# Reading a minibinder's interface with an NlpC/P60 protein

A phenylalanine on a target loop, surrounded by binder side chains, is the landmark of this site. It belongs to an NlpC/P60 domain-containing protein from Flavobacteriia.

Target sequence: MKNSIYIFLLTIFLYSCKSAQKPTIITSKNDALKMGAYSFTEKEGLDKPAKPTKKELRAIEKAKHKAHQDSIEKSKIIVVVEEETPQDFTPTFEVSNYIKEQILNVAAENLGSPYRGGGRTPAGFDCSGFVNYTMSQFDIELPRSSAEMSRIGKRILKSEAQSGDLIFFNTSGGGVSHVGIVTENKEGVIKFIHSSTSSGVIYSSTAESYYARTFVGVNRILE

Starting minibinder, 88 residues: MSEAEKVYDRLAKYYKGKSQEMYLFFKIFARKAKTATAEQRAINGEFALEQLAKSKDNDKEGLELLADMEKLAAELEREYEEEEAAQQ

The predicted pose of the binder on its target:
Amino acid sequence: MKNSIYIFLLTIFLYSCKSAQKPTIITSKNDALKMGAYSFTEKEGLDKPAKPTKKELRAIEKAKHKAHQDSIEKSKIIVVVEEETPQDFTPTFEVSNYIKEQILNVAAENLGSPYRGGGRTPAGFDCSGFVNYTMSQFDIELPRSSAEMSRIGKRILKSEAQSGDLIFFNTSGGGVSHVGIVTENKEGVIKFIHSSTSSGVIYSSTAESYYARTFVGVNRILE
Amino acid sequence: MSEAEKVYDRLAKYYKGKSQEMYLFFKIFARKAKTATAEQRAINGEFALEQLAKSKDNDKEGLELLADMEKLAAELEREYEEEEAAQQ
């Protein structure tokens, strides 16, 4: 198994270039998505460009998809004849962002749940119990303790933290003792959702001196 | 189970062990299909088809699933258009 980070970036780029029998299909699909025909990840927060109705937008997208699907069917015939081609199961950025949004939506459903040492349910969570519960809704199994969670996944630079990453703190002086889920990173100020000992499930920020001072790191567990 | 749930479940099974994020994506879509409105089913079907079509899964099973997803997305759009027209 190659290094997934480097292979991911290289494979996406080179795979598109190497698949001569498929360049139109792959390129056209990616181009259609990049034209913003689907605004899944972003609607751009717009007030909506006073635009086509949802129905009209879908009709435009259907026409684009049909043209690309005709190309794909031709390429499938060619690929089937050759039998085996290299496969790349790397998801799009849009799929990755969608999953992160769903994780954060589930986390936010439990805002206000009380803190409870050893708690693992909405009736009461401790810090890692909240993260574990949230991630288990997506079949993501994590160790029970924040210290163990801090040893899995990939350590991410604080400036590179993204929504869905795990953020860790040393609140005890003896190593990692607290964990949350990153919701936002604005210029290195990280907002996160967590079960705090004082307030239960809330949003907090590394702009607060307590969390700035106790910050240990950020880990990415999806990828 | 609805037809959408069945197609999304088959896609999730296809990606299990191959791509955790694609597996999760289709598991989420299967779950949402249980309670989605006709509008939401059509929107989700178009999005799922687009992401699947951008995938580079060119084995026989993957191509069959792409074709099934294409049929599903078209049916979901037709169902939404019919429901919308009935309310107009």

Every structure and every effect on binding described here comes from computation rather than experiment.

In the starting model, binder Y14, Y15, K18, S19 and D57 gather around that phenylalanine, target F89. The binder's helix 2 lies across target V95, Y98, I99 and F138, while helix 3 meets target T92 and E94. Swaps always refer to the binder, and each variant is built on the running best, initially the starting design.

## Helix 3 and the target's F89 to Y98 stretch

F47G removes a helix 3 ring that rests against target F40, E94 and Y98. The computed call on binding is strongly unfavorable. No reliable pose emerges, plausibly because glycine both gives up the packing and loosens the helix.

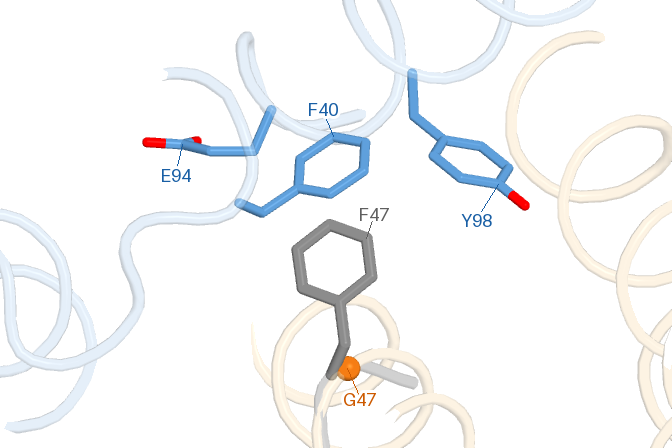
F47G beside target F40, E94 and Y98, with the old side chain gray, the new one orange and target residues blue. Throughout, dashed lines are the polar contacts of just the one model drawn; a bond that most other predictions lack is treated as absent in the text.

S55M replaces a helix 3 serine that has no consistent partner. In a word, the prediction is better. Methionine lies along target F89, T90 and P91, and binder K56 gains a backbone-to-backbone hydrogen bond with target D88. The flexible, nonpolar chain probably fills space that serine leaves empty. S55M is carried forward.

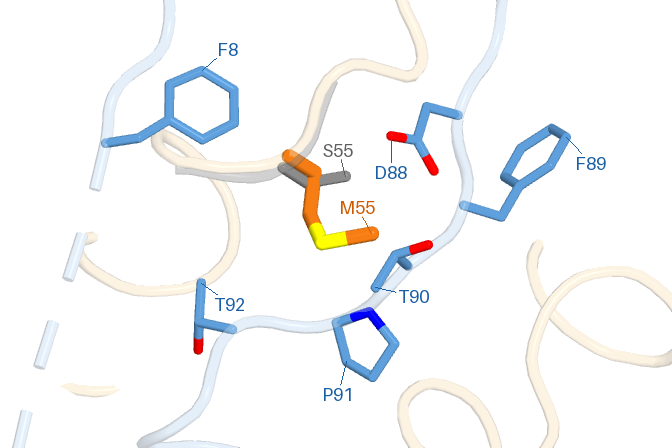
S55M with target F89, T90 and P91.

## The start of helix 2 and the preceding loop

Q20E+E21Y changes neighboring residues. Q20 grazes target I140 and the target's C-terminus, while E21 contacts target P91, S96 and I99, hydrogen-bonding to S96. Predicted affinity trails that of the running best by a wide margin. The model finds no dependable pose. Tyrosine may be too bulky, or the new glutamate may repel target E223, but their effects cannot be separated.

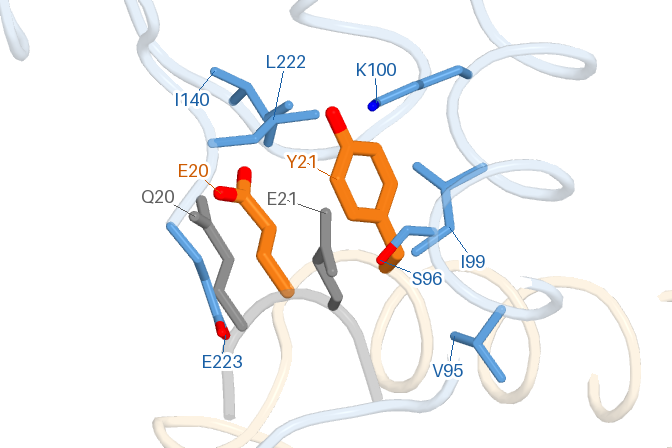
Q20E+E21Y near target S96, I99, I140 and E223.

E21N+A53K shortens that same glutamate and replaces a helix 3 alanine with no regular contact. The pair renders the binder less potent in the prediction. N21 keeps target P91 and I99 but loses S96, K53 only brushes target E61 and H65, and binder K56 loses its backbone bond. Asparagine may cover too little surface, though either swap could be responsible.

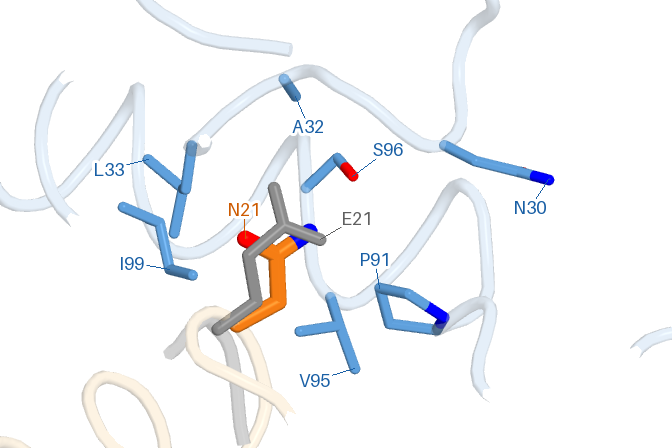
E21N near target P91, S96 and I99.

K18Q alters a loop lysine that leans on target F89. This binder is expected to bind far less avidly than the running best. Glutamine makes no lasting contact, and binder Y14, Y15 and S19 lose interactions with F89 too. A long, positively charged side chain may help organize this whole cluster.

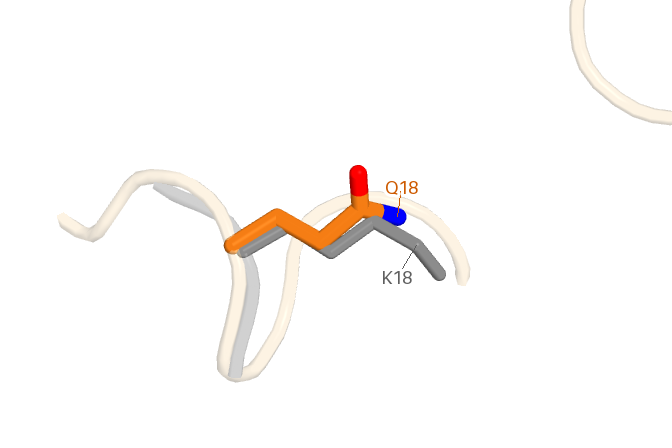
Close-up of the K18Q swap.

## The helix 2 face and the outskirts of helices 3 and 4

E39Y replaces a helix 3 glutamate without a stable target contact. Carrying it, the binder forms a weaker modelled interaction than the running best. Tyrosine skims target K54 and R58, and the bond between binder K56 and target D88 disappears as the pose shifts. The glancing contact seemingly fails to repay that loss.

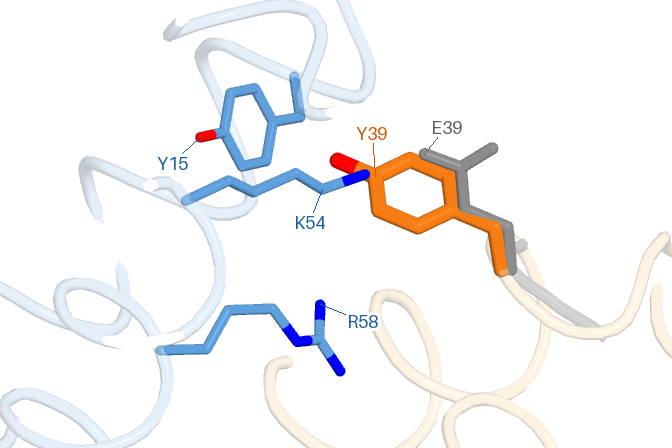
E39Y with target Y15, K54 and R58.

I28K+E77H changes I28, which nestles against target Y98, Q102 and F138, and helix 4's E77, which salt-bridges target R58 and touches K62. The predicted effect on binding is very unfavorable. K28 retains only target Y98, and H77 has no persistent partner. Placing a charge in a largely nonpolar patch and breaking a salt bridge could each contribute.

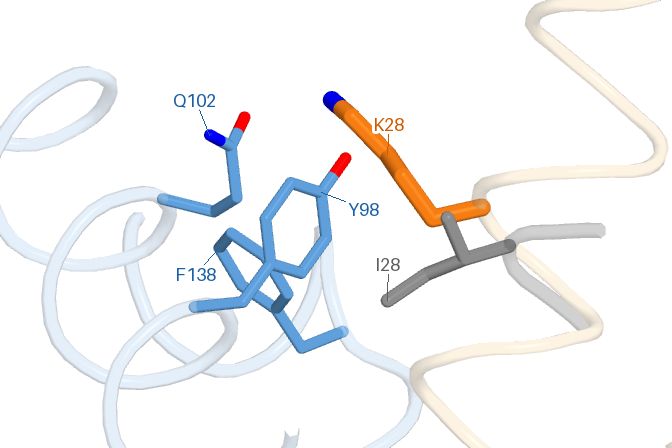
I28K against target Y98, Q102 and F138.

E46D shortens a helix 3 residue that just reaches target H65. The one-word forecast is neutral. Aspartate loses that touch, which was probably worth little. Ties leave the running best unchanged.

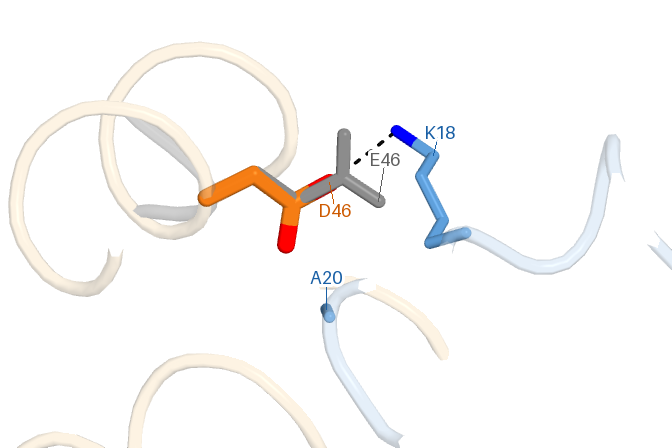
E46D with target K18 and A20.

Y80V removes a helix 4 ring that lies against target R58. Computed affinity roughly equals that of the running best. Valine falls out of contact, but binder Y23 gains a hydrogen bond to target D139 and binder L63 meets target I78, perhaps compensating.

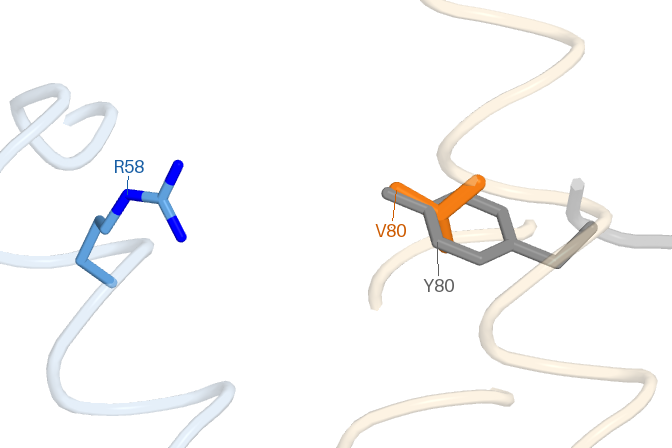
Y80V beside target R58.

## Around target P91 and I99

E21L+D57P replaces the glutamate bonded to target S96 and a loop aspartate touching target F89. Together, the swaps are predicted to make the binder more potent. L21 sits against target P91, I99 and E223, P57 brushes target Q87, and binder N58 bonds to the backbone of target T85, although binder Y14 and L24 lose packing. Leucine may suit its nonpolar neighbors, and proline may stiffen the loop, but neither is tested alone. Both join S55M in the running best.

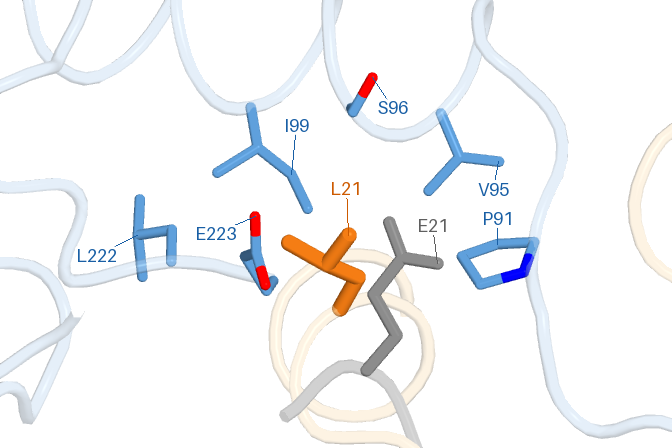
E21L among target P91, S96, I99 and E223.

I28F enlarges the isoleucine now touching target Y98, I99, Q102 and F138. The variant is expected to bind less avidly than the running best. The ring misses I99, and binder K32 loses its hydrogen bond to target Q102. Shape appears to matter here as well as hydrophobicity.

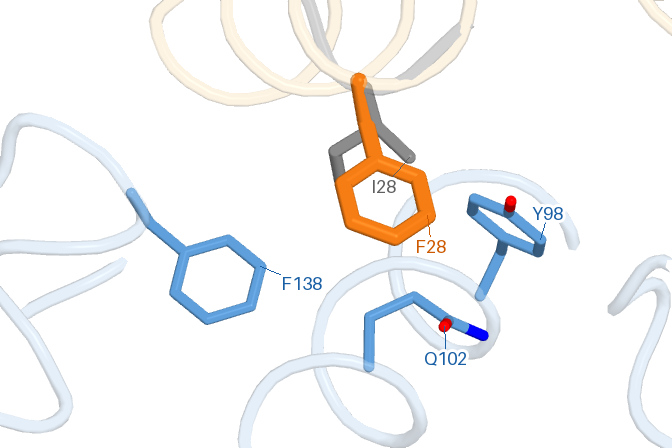
I28F against target Y98, Q102 and F138.

M55F replaces the methionine lying along target F89, T90 and P91. With it, the modelled interaction is weaker than that of the running best. Phenylalanine reaches the same residues, but the bond from binder N58 to target T85 is lost. A rigid ring probably follows this loop less easily than a flexible chain.

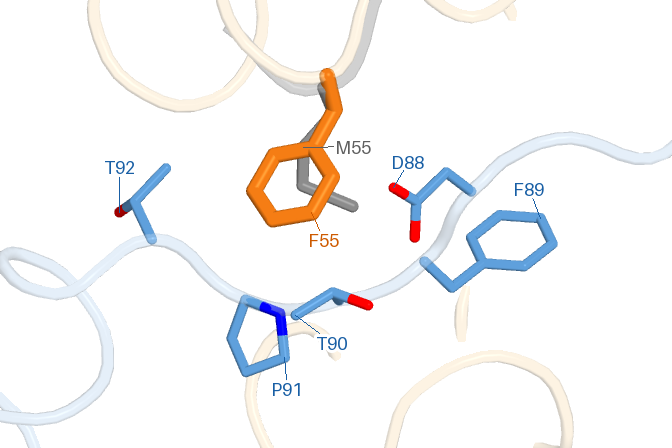
M55F along target D88 to T92.

## The target loops at F89 and D139

Y15F removes the hydroxyl from a helix 1 ring that contacts target F89. The computed verdict on binding is neutral. That contact persists, while binder Y14 returns to F89 and binder N58 engages target Q87. The ring seems to be the useful part of this tyrosine.

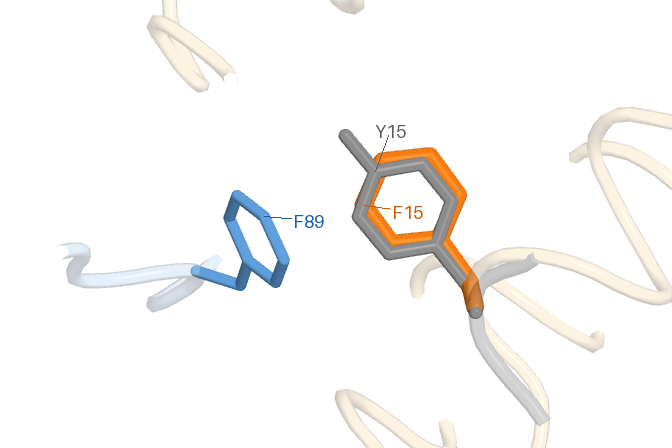
Y15F beside target F89.

K18R exchanges the lysine on target F89 for another long cation. Summed up in a word, the prediction is neutral. Arginine holds the contact that glutamine loses, suggesting that reach, positive charge or both matter beside this aromatic ring.

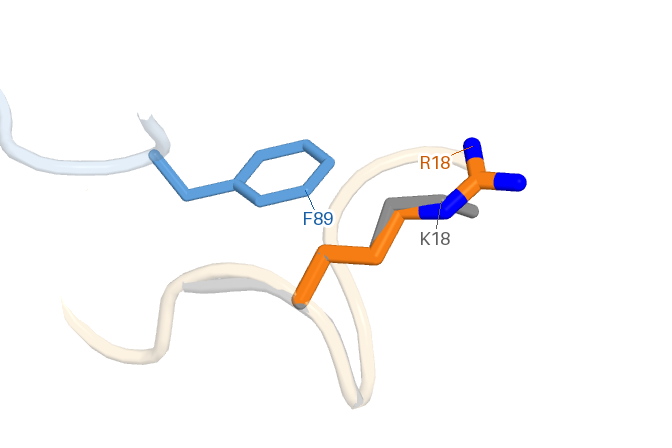
K18R beside target F89.

K27R changes a helix 2 lysine in marginal contact with target D139. Predicted affinity is about level with the running best. Arginine forms a salt bridge to D139, but binder F47 loses target E94 and binder N58 loses its bond to target T85. The gain and losses may cancel, a reason to inspect the whole interface after any swap.

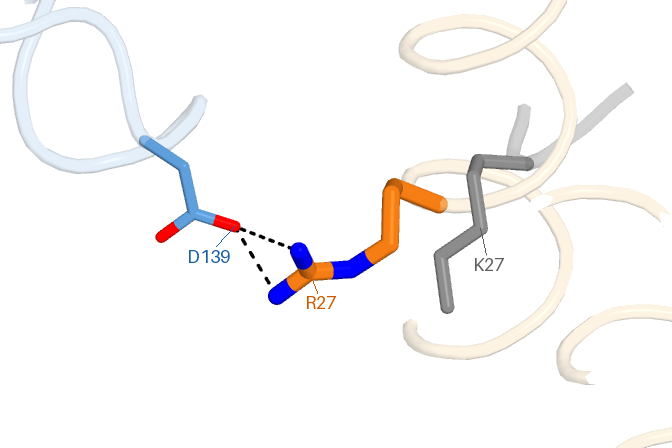
K27R beside target D139.

## The Y98 and F138 surface and the loop near T85

F47L+N58H alters F47, now against target E94 and Y98, and the loop residue N58, which touches target E83 and bonds to T85. The pair leaves the binder far less potent in the model. Neither new side chain keeps a steady partner, and binder K32 loses its bond to target Q102. As with F47G, the missing ring is a plausible cause, but N58H may share the blame.

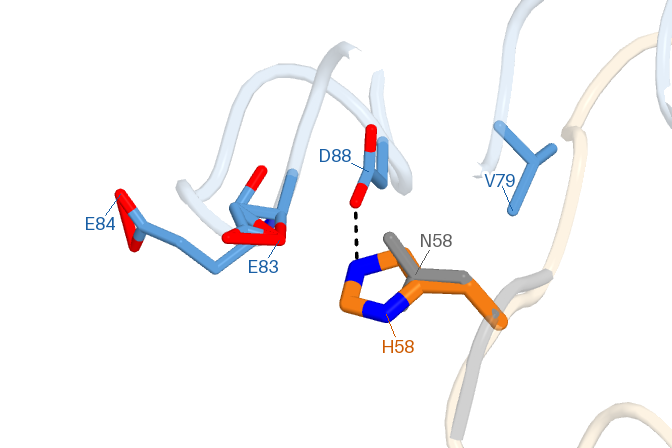
N58H with target V79, E83, E84 and D88.

L24I reshapes a helix 2 leucine that currently touches only target I140. This binder is expected to bind more avidly than the running best. Isoleucine spans target I99, F138 and I140, and binder Y23 both contacts and hydrogen-bonds to target D139. Branching nearer the backbone apparently fits this patch better. L24I is kept.

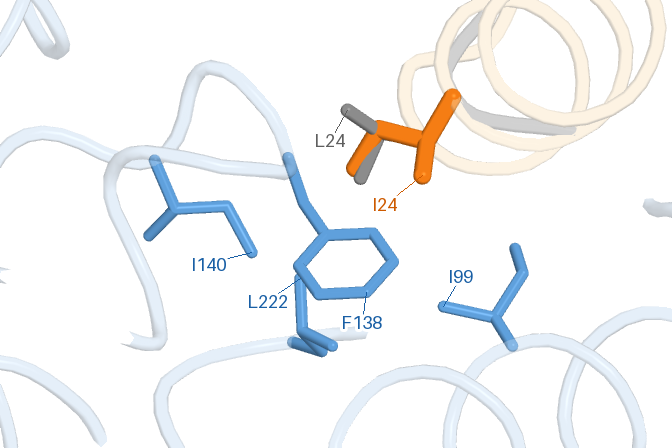
L24I among target I99, F138 and I140.

F29L trims a helix 2 ring resting on target Y98. Carrying it, the binder forms a predicted interaction that about matches the running best. Leucine still reaches Y98, so nonpolar bulk seems sufficient here. F29 stays.

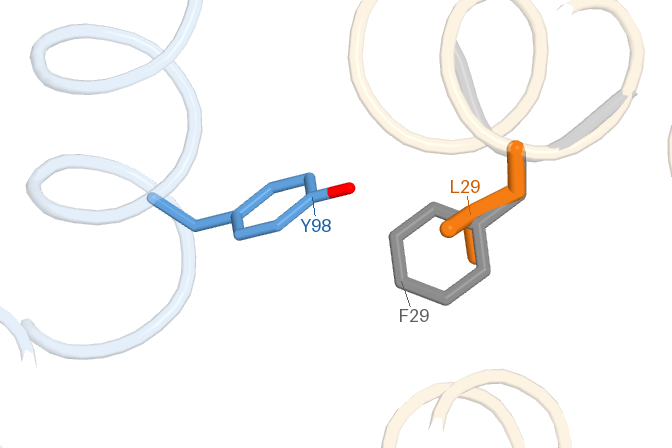
F29L beside target Y98.

## The whole interface

The overall best carries E21L+L24I+S55M+D57P and is predicted to bind far better than the start.

Final sequence: MSEAEKVYDRLAKYYKGKSQLMYIFFKIFARKAKTATAEQRAINGEFALEQLAKMKPNDKEGLELLADMEKLAAELEREYEEEEAAQQ

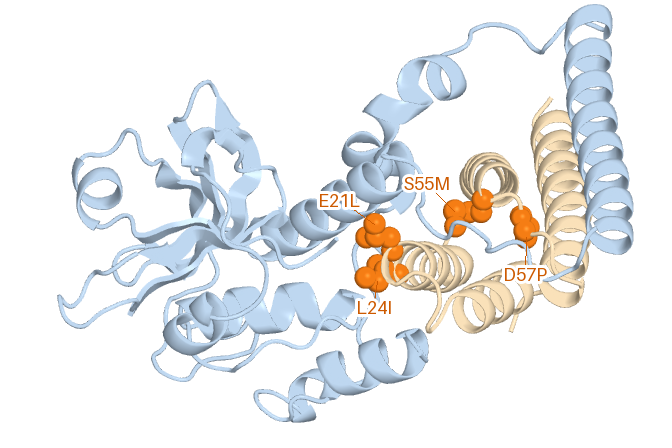
The final complex, with the target pale blue, the binder pale orange and side chains that differ from the start as orange spheres.

The predictions favor a closely fitted, nonpolar helix 2 face over target P91, V95, Y98, I99, F138 and I140. On the binder, that means isoleucine at 24 and 28, phenylalanine or leucine at 29, and leucine at 21, supported only in combination with proline at 57. Binder M22 and F25 complete that face, and Y23, R31, K32, Q51 and K54 supply polar contacts around it, though none of these is varied.

Around target F89, the models prefer a flexible methionine at binder position 55 and a long cation at 18, and accept either tyrosine or phenylalanine at 15. They also favor keeping binder F47 against target E94 and Y98.

They argue against shrinking binder position 47, putting glutamine at 18, or introducing a ring at 28, 39 or 55. Lysine at 28 and tyrosine or asparagine at 21 are suspect too, although each appears only alongside another swap.